How does a small helical protein grip a helix whose exposed face is mostly oily? The site here displays leucine and phenylalanine side chains, which offer surface to bury but no hydrogen bonds to steer a partner, while nearby loops carry charged and polar groups. The target is the Activator of Hsp90 ATPase homologue 1/2-like C-terminal domain-containing protein from Bacillaceae, and the binder is a 76-residue minibinder.

Target sequence: MGSNIHIEKHYNHSMKKVWFALTNRAALEKWFTKHNLHSNMDELEPGDTFTFISTPKRSWDGMMHCEIKEINRPHKLVYTFGGDAFKKKPSVVTWTLIEEEAGTTLKLDHSGFEGLQGFFLRFLLKSGWKKALNSNEFIEAMTMS

Starting binder sequence: QSKKDELKELAKMAKELAEDQGIDKKVLELVVEFYEALIDGDDSVEKIFEKVKDDEEAKELLLDVAEMVEEEEEEQ

Predicted structure:
């Protein structure tokens, strides 16, 4: 029974605008972190890799290595989420967008946390995802044109 | 014993990351203390749980720790 991250949030924006905020390379640097993407995430194919780049720490190089596993534009995006902090196996991030009569529901499912290391990572990442999804930077990205 | 060493390394990493996210380090300290008490079979387990009895999120975290420790003991 997974100690997975599950976050669901409604936004008063179209699914296209929420998808843009989620996948646009410039927006990602504002609401999430720096990265080495050469194109927007929704321009990638399953098997393509990229890296999120955070501030290095004494015990972590700041790198989160990712591989696209599935893209169903503009409804679903799945990528692995790994690096030094995920010593055994990378975790899996799943974004699902659901069109509502007014606005869009965004679901985040982040799974694959195992053992003691996974427990601490889940705790930290859940906090980080909540902060990001409630941030002004994420909401403002939905109105970029 | 090697589990305690792993705990110390992971707690150190978690505290470094918690600073960037504004997370209350006291919760992380309680998690570490609780895990160690469970491994040792220490009576302090009940005292630690009492400290968070009015904090539903912290209670959930400590219960998750207990489940994890139980699973790890079965793997030995």
């Amino acid at each position: 029974m997974g100690s997975n991250i599950h976050i669901e949030k409604h936004y008063n924006h179209s699914m296209k605008k929420v998808w843009f905020a989620l996948t646009n390379r410039a927006a990602l640097e504002k609401w999430f972190t720096k990265h080495n993407l050469h194109s927007n995430m929704d321009e990638l194919e399953p098997g393509d890799t990229f890296t999120f780049i955070s501030t290095p720490k004494r015990s972590w190089d700041g790198m989160m290595h990712c591989e696209i596993k599935e893209i169903n534009r503009p409804h679903k995006l799945v990528y692995t989420f790994g690096g030094d902090a995920f010593k055994k196996k990378p975790s899996v991030v799943t974004w699902t967008l659901i069109e509502e009569e007014a606005g869009t529901t965004l679901k985040l499912d982040h799974s694959g946390f195992e053992g003691l290391q996974g427990f601490f990572l889940r705790f930290l990442l859940k906090s980080g995802w909540k902060k990001a999804l409630n941030s002004n930077e994420f909401i403002e990205a939905m109105t970029m044109s | 014993q090697s589990k305690k060493d792993e705990l110390k390394e992971l707690a150190k990493m978690a505290k470094e990351l918690a600073e960037d996210q504004g997370i209350d380090k006291k919760v992380l300290e309680l998690v570490v203390e609780f895990y160690e008490a469970l491994i040792d079979g220490d009576d302090s387990v009940e005292k630690i749980f009492e400290k968070v009895k009015d904090d539903e999120e912290a209670k959930e975290l400590l219960l998750d720790v207990a489940e994890m420790v139980e699973e790890e003991e079965e793997e030995q």

All structures and binding outcomes here are computed, not measured. Each variant is built on and compared with the baseline, the best design so far.

What happens when two leucines in the binder's first helix turn polar, through L7R and L10N? Both lie against the target's Leu116 and Phe120, and Leu10 also touches Gln117. Predicted affinity is about the same, and the baseline stays. Neither new residue holds a steady contact, but the binder shifts, bringing its Ala14 against Leu116 and Gln117 and its Ala18 against Phe120. This repacking may offset the loss.

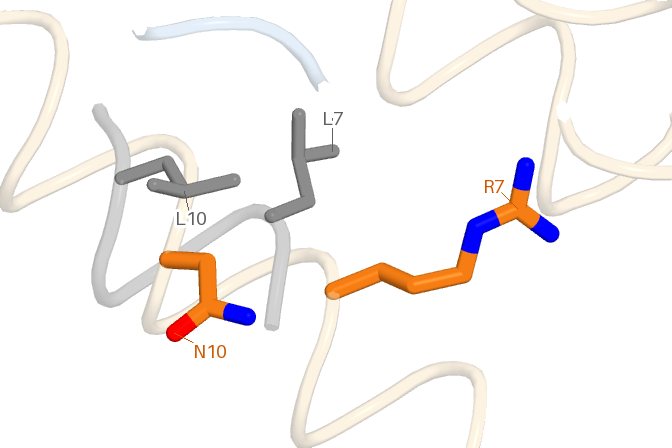
L7R and L10N, with the old binder laid onto the new pose, show old side chains in gray and new ones in orange; target residues, blue in these close-ups, are too distant to appear. In every panel, a dashed line is a polar contact in that particular model; the text follows the consensus of the predictions, so the two can differ.

How does the binder respond to L10V, D20F and D64H? Leu10 touches the target's Leu116, Gln117 and Phe120, Asp20 forms a salt bridge with target Lys57, and Asp64 in helix 4 rests on target Phe119. Predicted affinity decreases, and no reliable pose emerges. Phenylalanine cannot replace the salt bridge, a plausible cost, though the three edits cannot be separated.

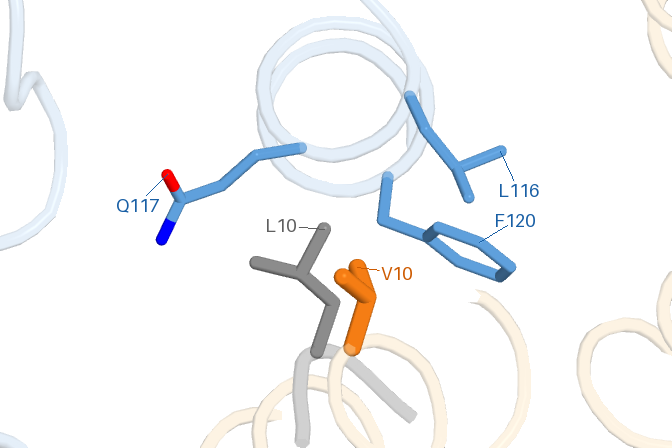
L10V is shown with target Leu116, Gln117 and Phe120.

What about A14E with E72L? The binder's Ala14, in helix 1, sits against the target's Phe120 and Leu124, while Glu72 in helix 4 only grazes target Leu116. The variant is expected to be a weaker binder. Its placement is uncertain, but a larger, charged side chain probably suits the oily space around position 14 poorly.

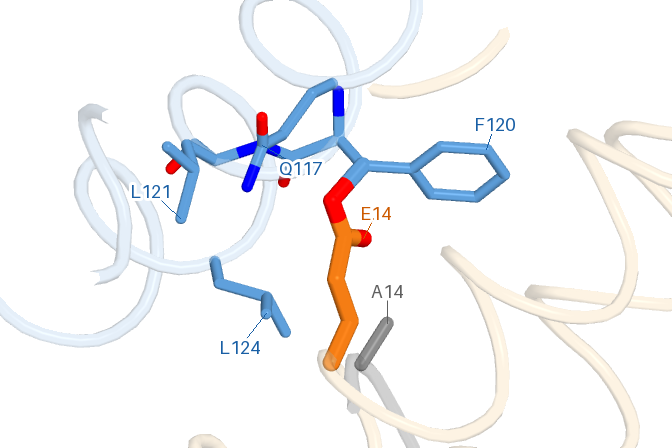
A14E appears among target Gln117, Phe120, Leu121 and Leu124.

Where do E6L, I23M and V32E lead? Ile23, in the loop after the binder's first helix, contacts the target's Phe123, Leu124 and Ser127; Glu6 and Val32 just brush target Leu116 and Phe120, respectively. Predicted affinity falls, with no dependable pose to inspect. The new charge at position 32, near an aromatic ring, is one possible cause.

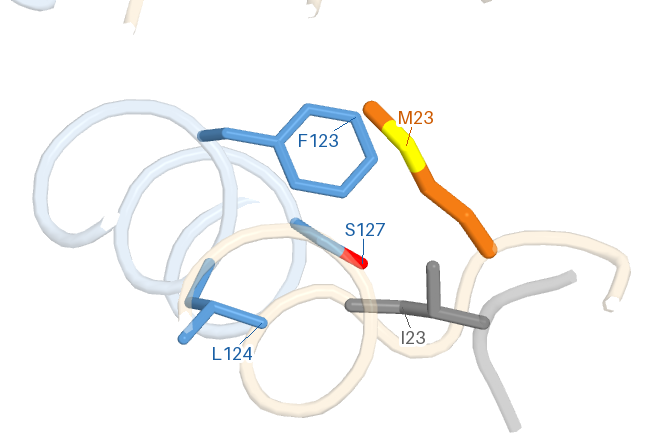
I23M, laid onto the earlier pose, is shown with target Phe123, Leu124 and Ser127.

What follows from E16W and L17I, neighbors in helix 1? Glu16 lies against the target's Lys57 and hydrogen-bonds to the backbone of Arg58, while Leu17 touches target Lys57, Trp60 and Leu124. A weaker binder is predicted, and its position is unresolved. Tryptophan cannot accept that hydrogen bond, and isoleucine branches closer to the backbone than leucine, so either edit could disturb the fit.

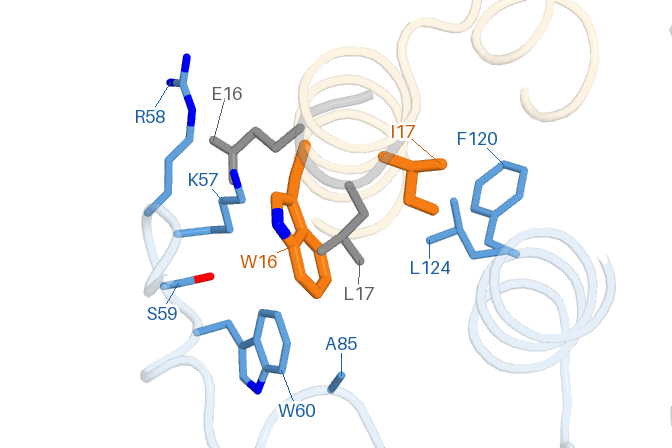
E16W and L17I are shown with target residues including Lys57, Arg58, Trp60 and Leu124.

Do Q21N, I23F and M68I change the picture? The binder's Gln21, late in helix 1, hydrogen-bonds to the backbone of target Gly128. Ile23 meets the target's Phe123, Leu124 and Ser127, and Met68 in helix 4 covers Gly115, Leu116 and Phe119. Predicted affinity holds roughly level, so the baseline stands. Asn21 merely skims target Lys131, Phe23 keeps Phe123 and Ser127, and Ile68 retains methionine's partners. Similar hydrophobic coverage may explain the tolerance.

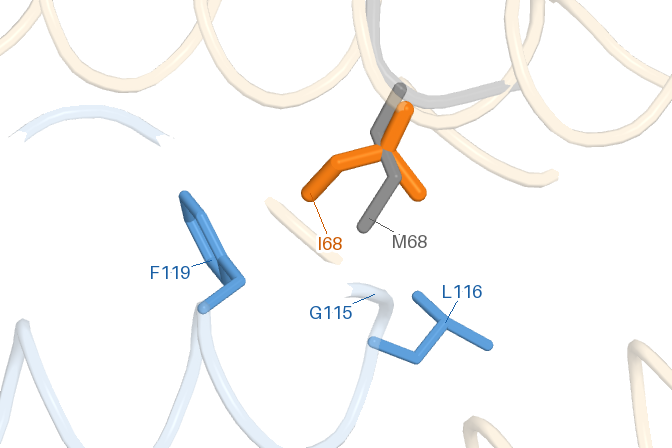
M68I is shown beside target Gly115, Leu116 and Phe119.

What is the effect of E16R with A18S? Glu16 meets the target's Lys57 and the backbone of Arg58, and the binder's Ala18 lightly touches target Leu124. Predicted affinity decreases, and the model finds no convincing arrangement. Arginine puts positive charge beside an already positive loop, so repulsion is a reasonable inference, although serine may contribute.

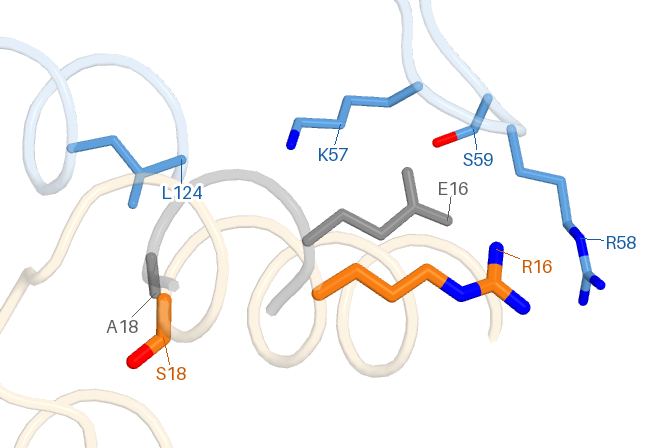
E16R and A18S, laid onto the earlier pose, appear with target Lys57, Arg58, Ser59 and Leu124.

How does helix 2 take L28Q and V32Y? Leu28 nestles against the target's Phe120 and Phe123, while Val32 scarcely reaches Phe120. This variant is expected to bind more weakly, and it has no trustworthy pose. Glutamine may be too polar for those rings, or tyrosine too bulky for its space.

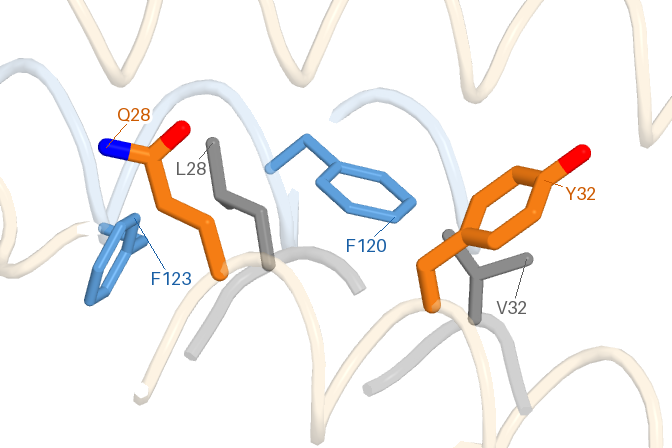
L28Q and V32Y, laid onto the earlier pose, are shown with target Phe120 and Phe123.

What do L7P and L10P do? These binder leucines share the target's Leu116 and Phe120, with Leu10 also reaching Gln117. Predicted affinity drops, and the binder cannot be placed with confidence. Since arginine and asparagine are tolerated here, the likelier cause is the backbone: proline lacks the amide hydrogen that helical hydrogen bonding requires.

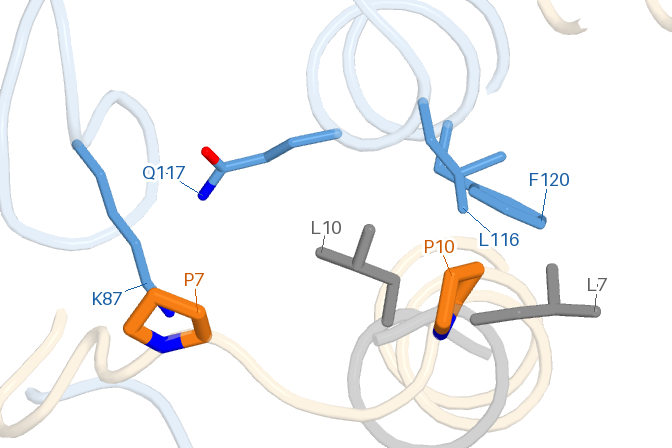
L7P and L10P, laid onto the earlier pose, appear with target Lys87, Leu116, Gln117 and Phe120.

How do E36I and D64G fare together? The binder's Glu36, in helix 2, has no steady target contact, while Asp64 leans on target Phe119. The prediction is for a weaker binder, without a clear pose. Glycine removes the contacting side chain and may loosen helix 4, though an effect of isoleucine cannot be excluded.

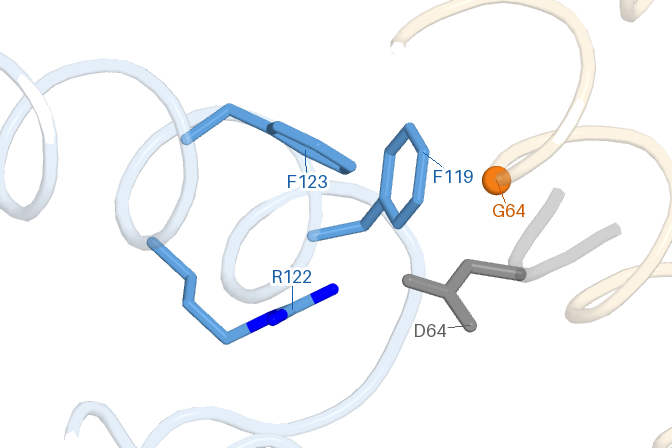
D64G is shown with target Phe119, Arg122 and Phe123.

What comes of exchanging two methionines for aromatics, M13W and M68F? Met13 in helix 1 touches the target's Ser59, and Met68 covers Gly115, Leu116 and Phe119. Predicted affinity increases greatly, and both edits enter the baseline. Trp13 now reaches target Ala85, Gln117 and Leu121, while Phe68 contacts Leu116. Elsewhere, the binder's Glu57 meets target Phe123, its Glu67 meets target Met1, and its Gln21 backbone hydrogen-bonds to target Lys131. The broad tryptophan ring plausibly buries additional surface, but neither edit is tested alone.

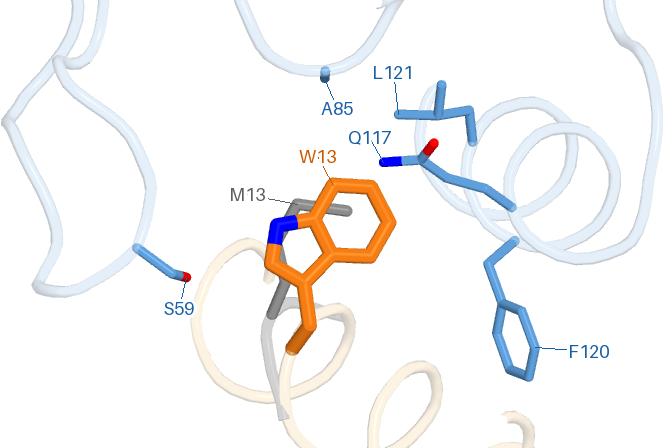
M13W is shown with target Ser59, Ala85, Gln117, Phe120 and Leu121.

From this baseline, what do Q1M and L7V bring? Gln1, at the binder's tip, makes no lasting contact, and Leu7 touches the target's Leu116 and Phe120. Predicted affinity decreases. Met1 of the binder stays unengaged and Val7 keeps only Leu116. The binder's Phe68 gains target Gly115, while its Glu57 loses Phe123. These modest changes do not clearly explain the result.

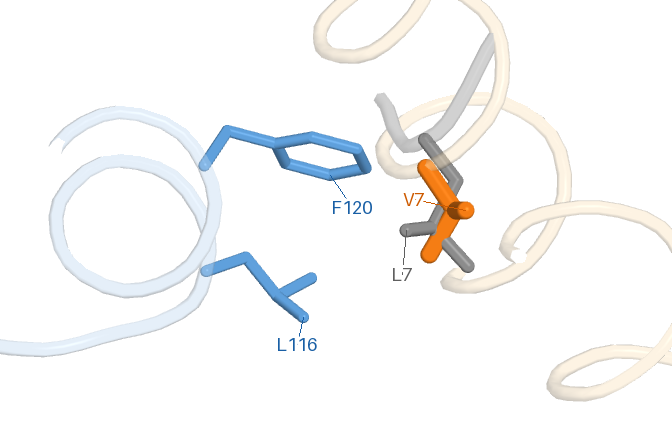
L7V appears beside target Leu116 and Phe120.

And if L7V comes with Q21F and V27T? Leu7 contacts the target's Leu116 and Phe120, the Gln21 backbone bonds to target Lys131, and Val27 in helix 2 touches target Phe123. The variant is expected to be a weaker binder. Val7 and Thr27 keep their predecessors' partners, and Phe21 lies on target Leu124 and Leu125, its backbone bonding to Ser127. The binder's Glu57 loses target Phe123 and a salt bridge with Lys130, and its Glu67 loses target Met1. Threonine's hydroxyl may suit Phe123 poorly, but the contacts leave the cause open.

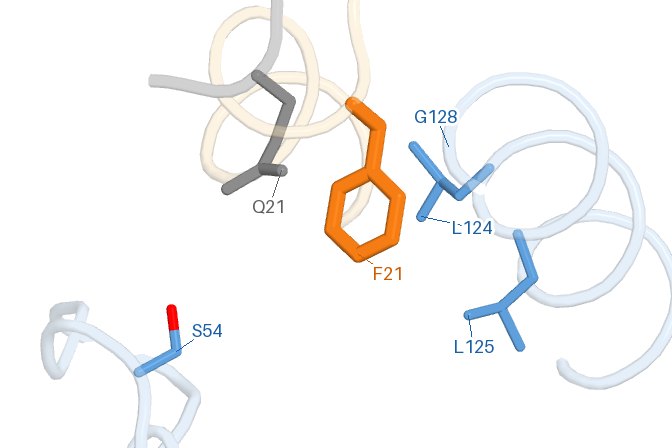
Q21F is shown with target Ser54, Leu124, Leu125 and Gly128.

What if L7V is instead joined by I23V and L28I? In the baseline, Leu7 touches the target's Leu116 and Phe120, Ile23 touches Phe123 and Ser127, and Leu28 touches Phe120 and Phe123. Predicted affinity increases, and all three edits are carried forward. Val7 keeps both partners, Val23 moves to Leu124, and Ile28 holds Phe123. The binder's Glu16 gains a hydrogen bond to the target's Ser59 backbone, and Gln21 settles on Leu124, switching its backbone bond from Lys131 to Ser127. Compact hydrophobic side chains may let the binder seat better. Its Glu57 again loses its contacts, so that loss alone is unlikely to explain the preceding declines.

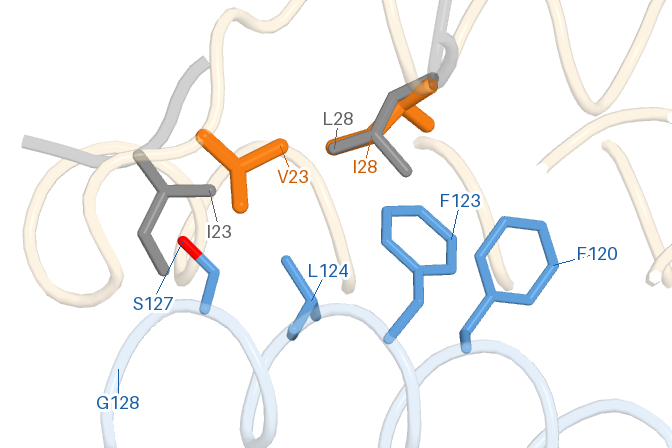
I23V and L28I appear with target Phe120, Phe123, Leu124, Ser127 and Gly128.

How do Q21A and F68M compare? The binder's Gln21 now lies against target Leu124 and Gly128, with backbone hydrogen bonds to Ser127 and Gly128, while Phe68 covers target Gly115, Leu116 and Phe119. A weaker binder is expected. Ala21 preserves the hydrogen bonds but no longer packs against Gly128, and Met68 loses Gly115. Although the binder's Val31 and Leu61 gain target Phe119, reduced coverage at either edited position may outweigh that.

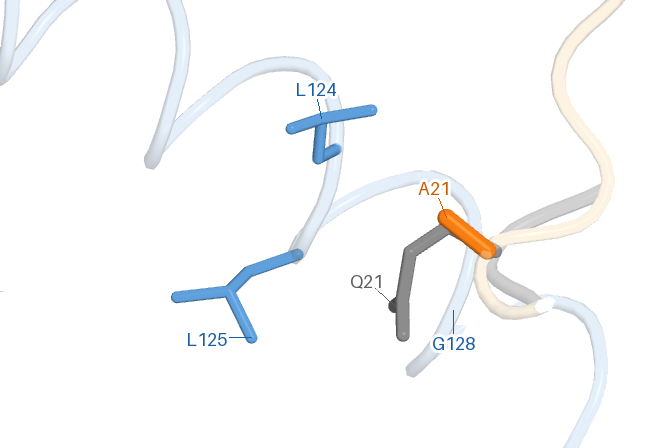
Q21A is shown with target Leu124, Leu125 and Gly128.

What results from L10V with E57L? Leu10 contacts the target's Leu116, Gln117 and Phe120, while the binder's Glu57, in helix 4, has no steady partner. Predicted affinity is essentially unchanged, and the baseline is kept. Val10 preserves leucine's contacts and Leu57 stays unengaged; Ile28 gains target Phe120, while Gln21 loses its backbone bond with Gly128. Valine thus seems adequate here, suggesting that the earlier decline with L10V owes more to D20F or D64H.

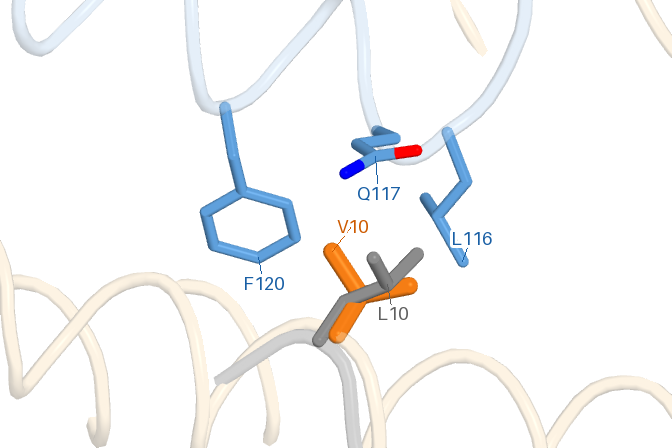
L10V is shown against target Leu116, Gln117 and Phe120.

The best design overall carries L7V, M13W, I23V, L28I and M68F. It is predicted to bind far more strongly than the start, with a confidently modelled interface.

Final binder sequence: QSKKDEVKELAKWAKELAEDQGVDKKVIELVVEFYEALIDGDDSVEKIFEKVKDDEEAKELLLDVAEFVEEEEEEQ

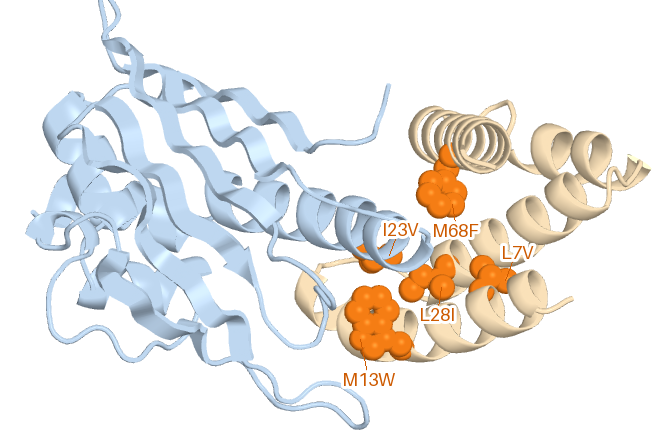
The final complex shows the target in pale blue, the binder in pale orange, and side chains that differ from the start as orange spheres.

For this target, the predictions favor hydrophobic cover over its Leu116, Phe119, Phe120, Phe123 and Leu124. Aliphatic side chains at binder positions 7, 10, 17, 23, 28, 31, 61 and 65 supply much of it, along with a small Ala14 and with Tyr35 against Leu116. The largest predicted gain comes with a pair of aromatics: Trp13, reaching the target's Ala85, Gln117 and Leu121, and Phe68, over Gly115, Leu116 and Phe119.

Around the rim, the predictions favor acids facing the target's positive residues, with binder Glu16 paired to Arg58, Asp20 to Lys57 and Asp64 to Arg122. Gln21 adds packing and backbone hydrogen bonds around target Ser127 and Gly128. Because these edits come in combination, the cautions are inferences: avoid proline or glycine within the contacting helices, charged or polar groups at positions 14 and 28, and removal of the rim acids, especially in exchange for positive charge at position 16.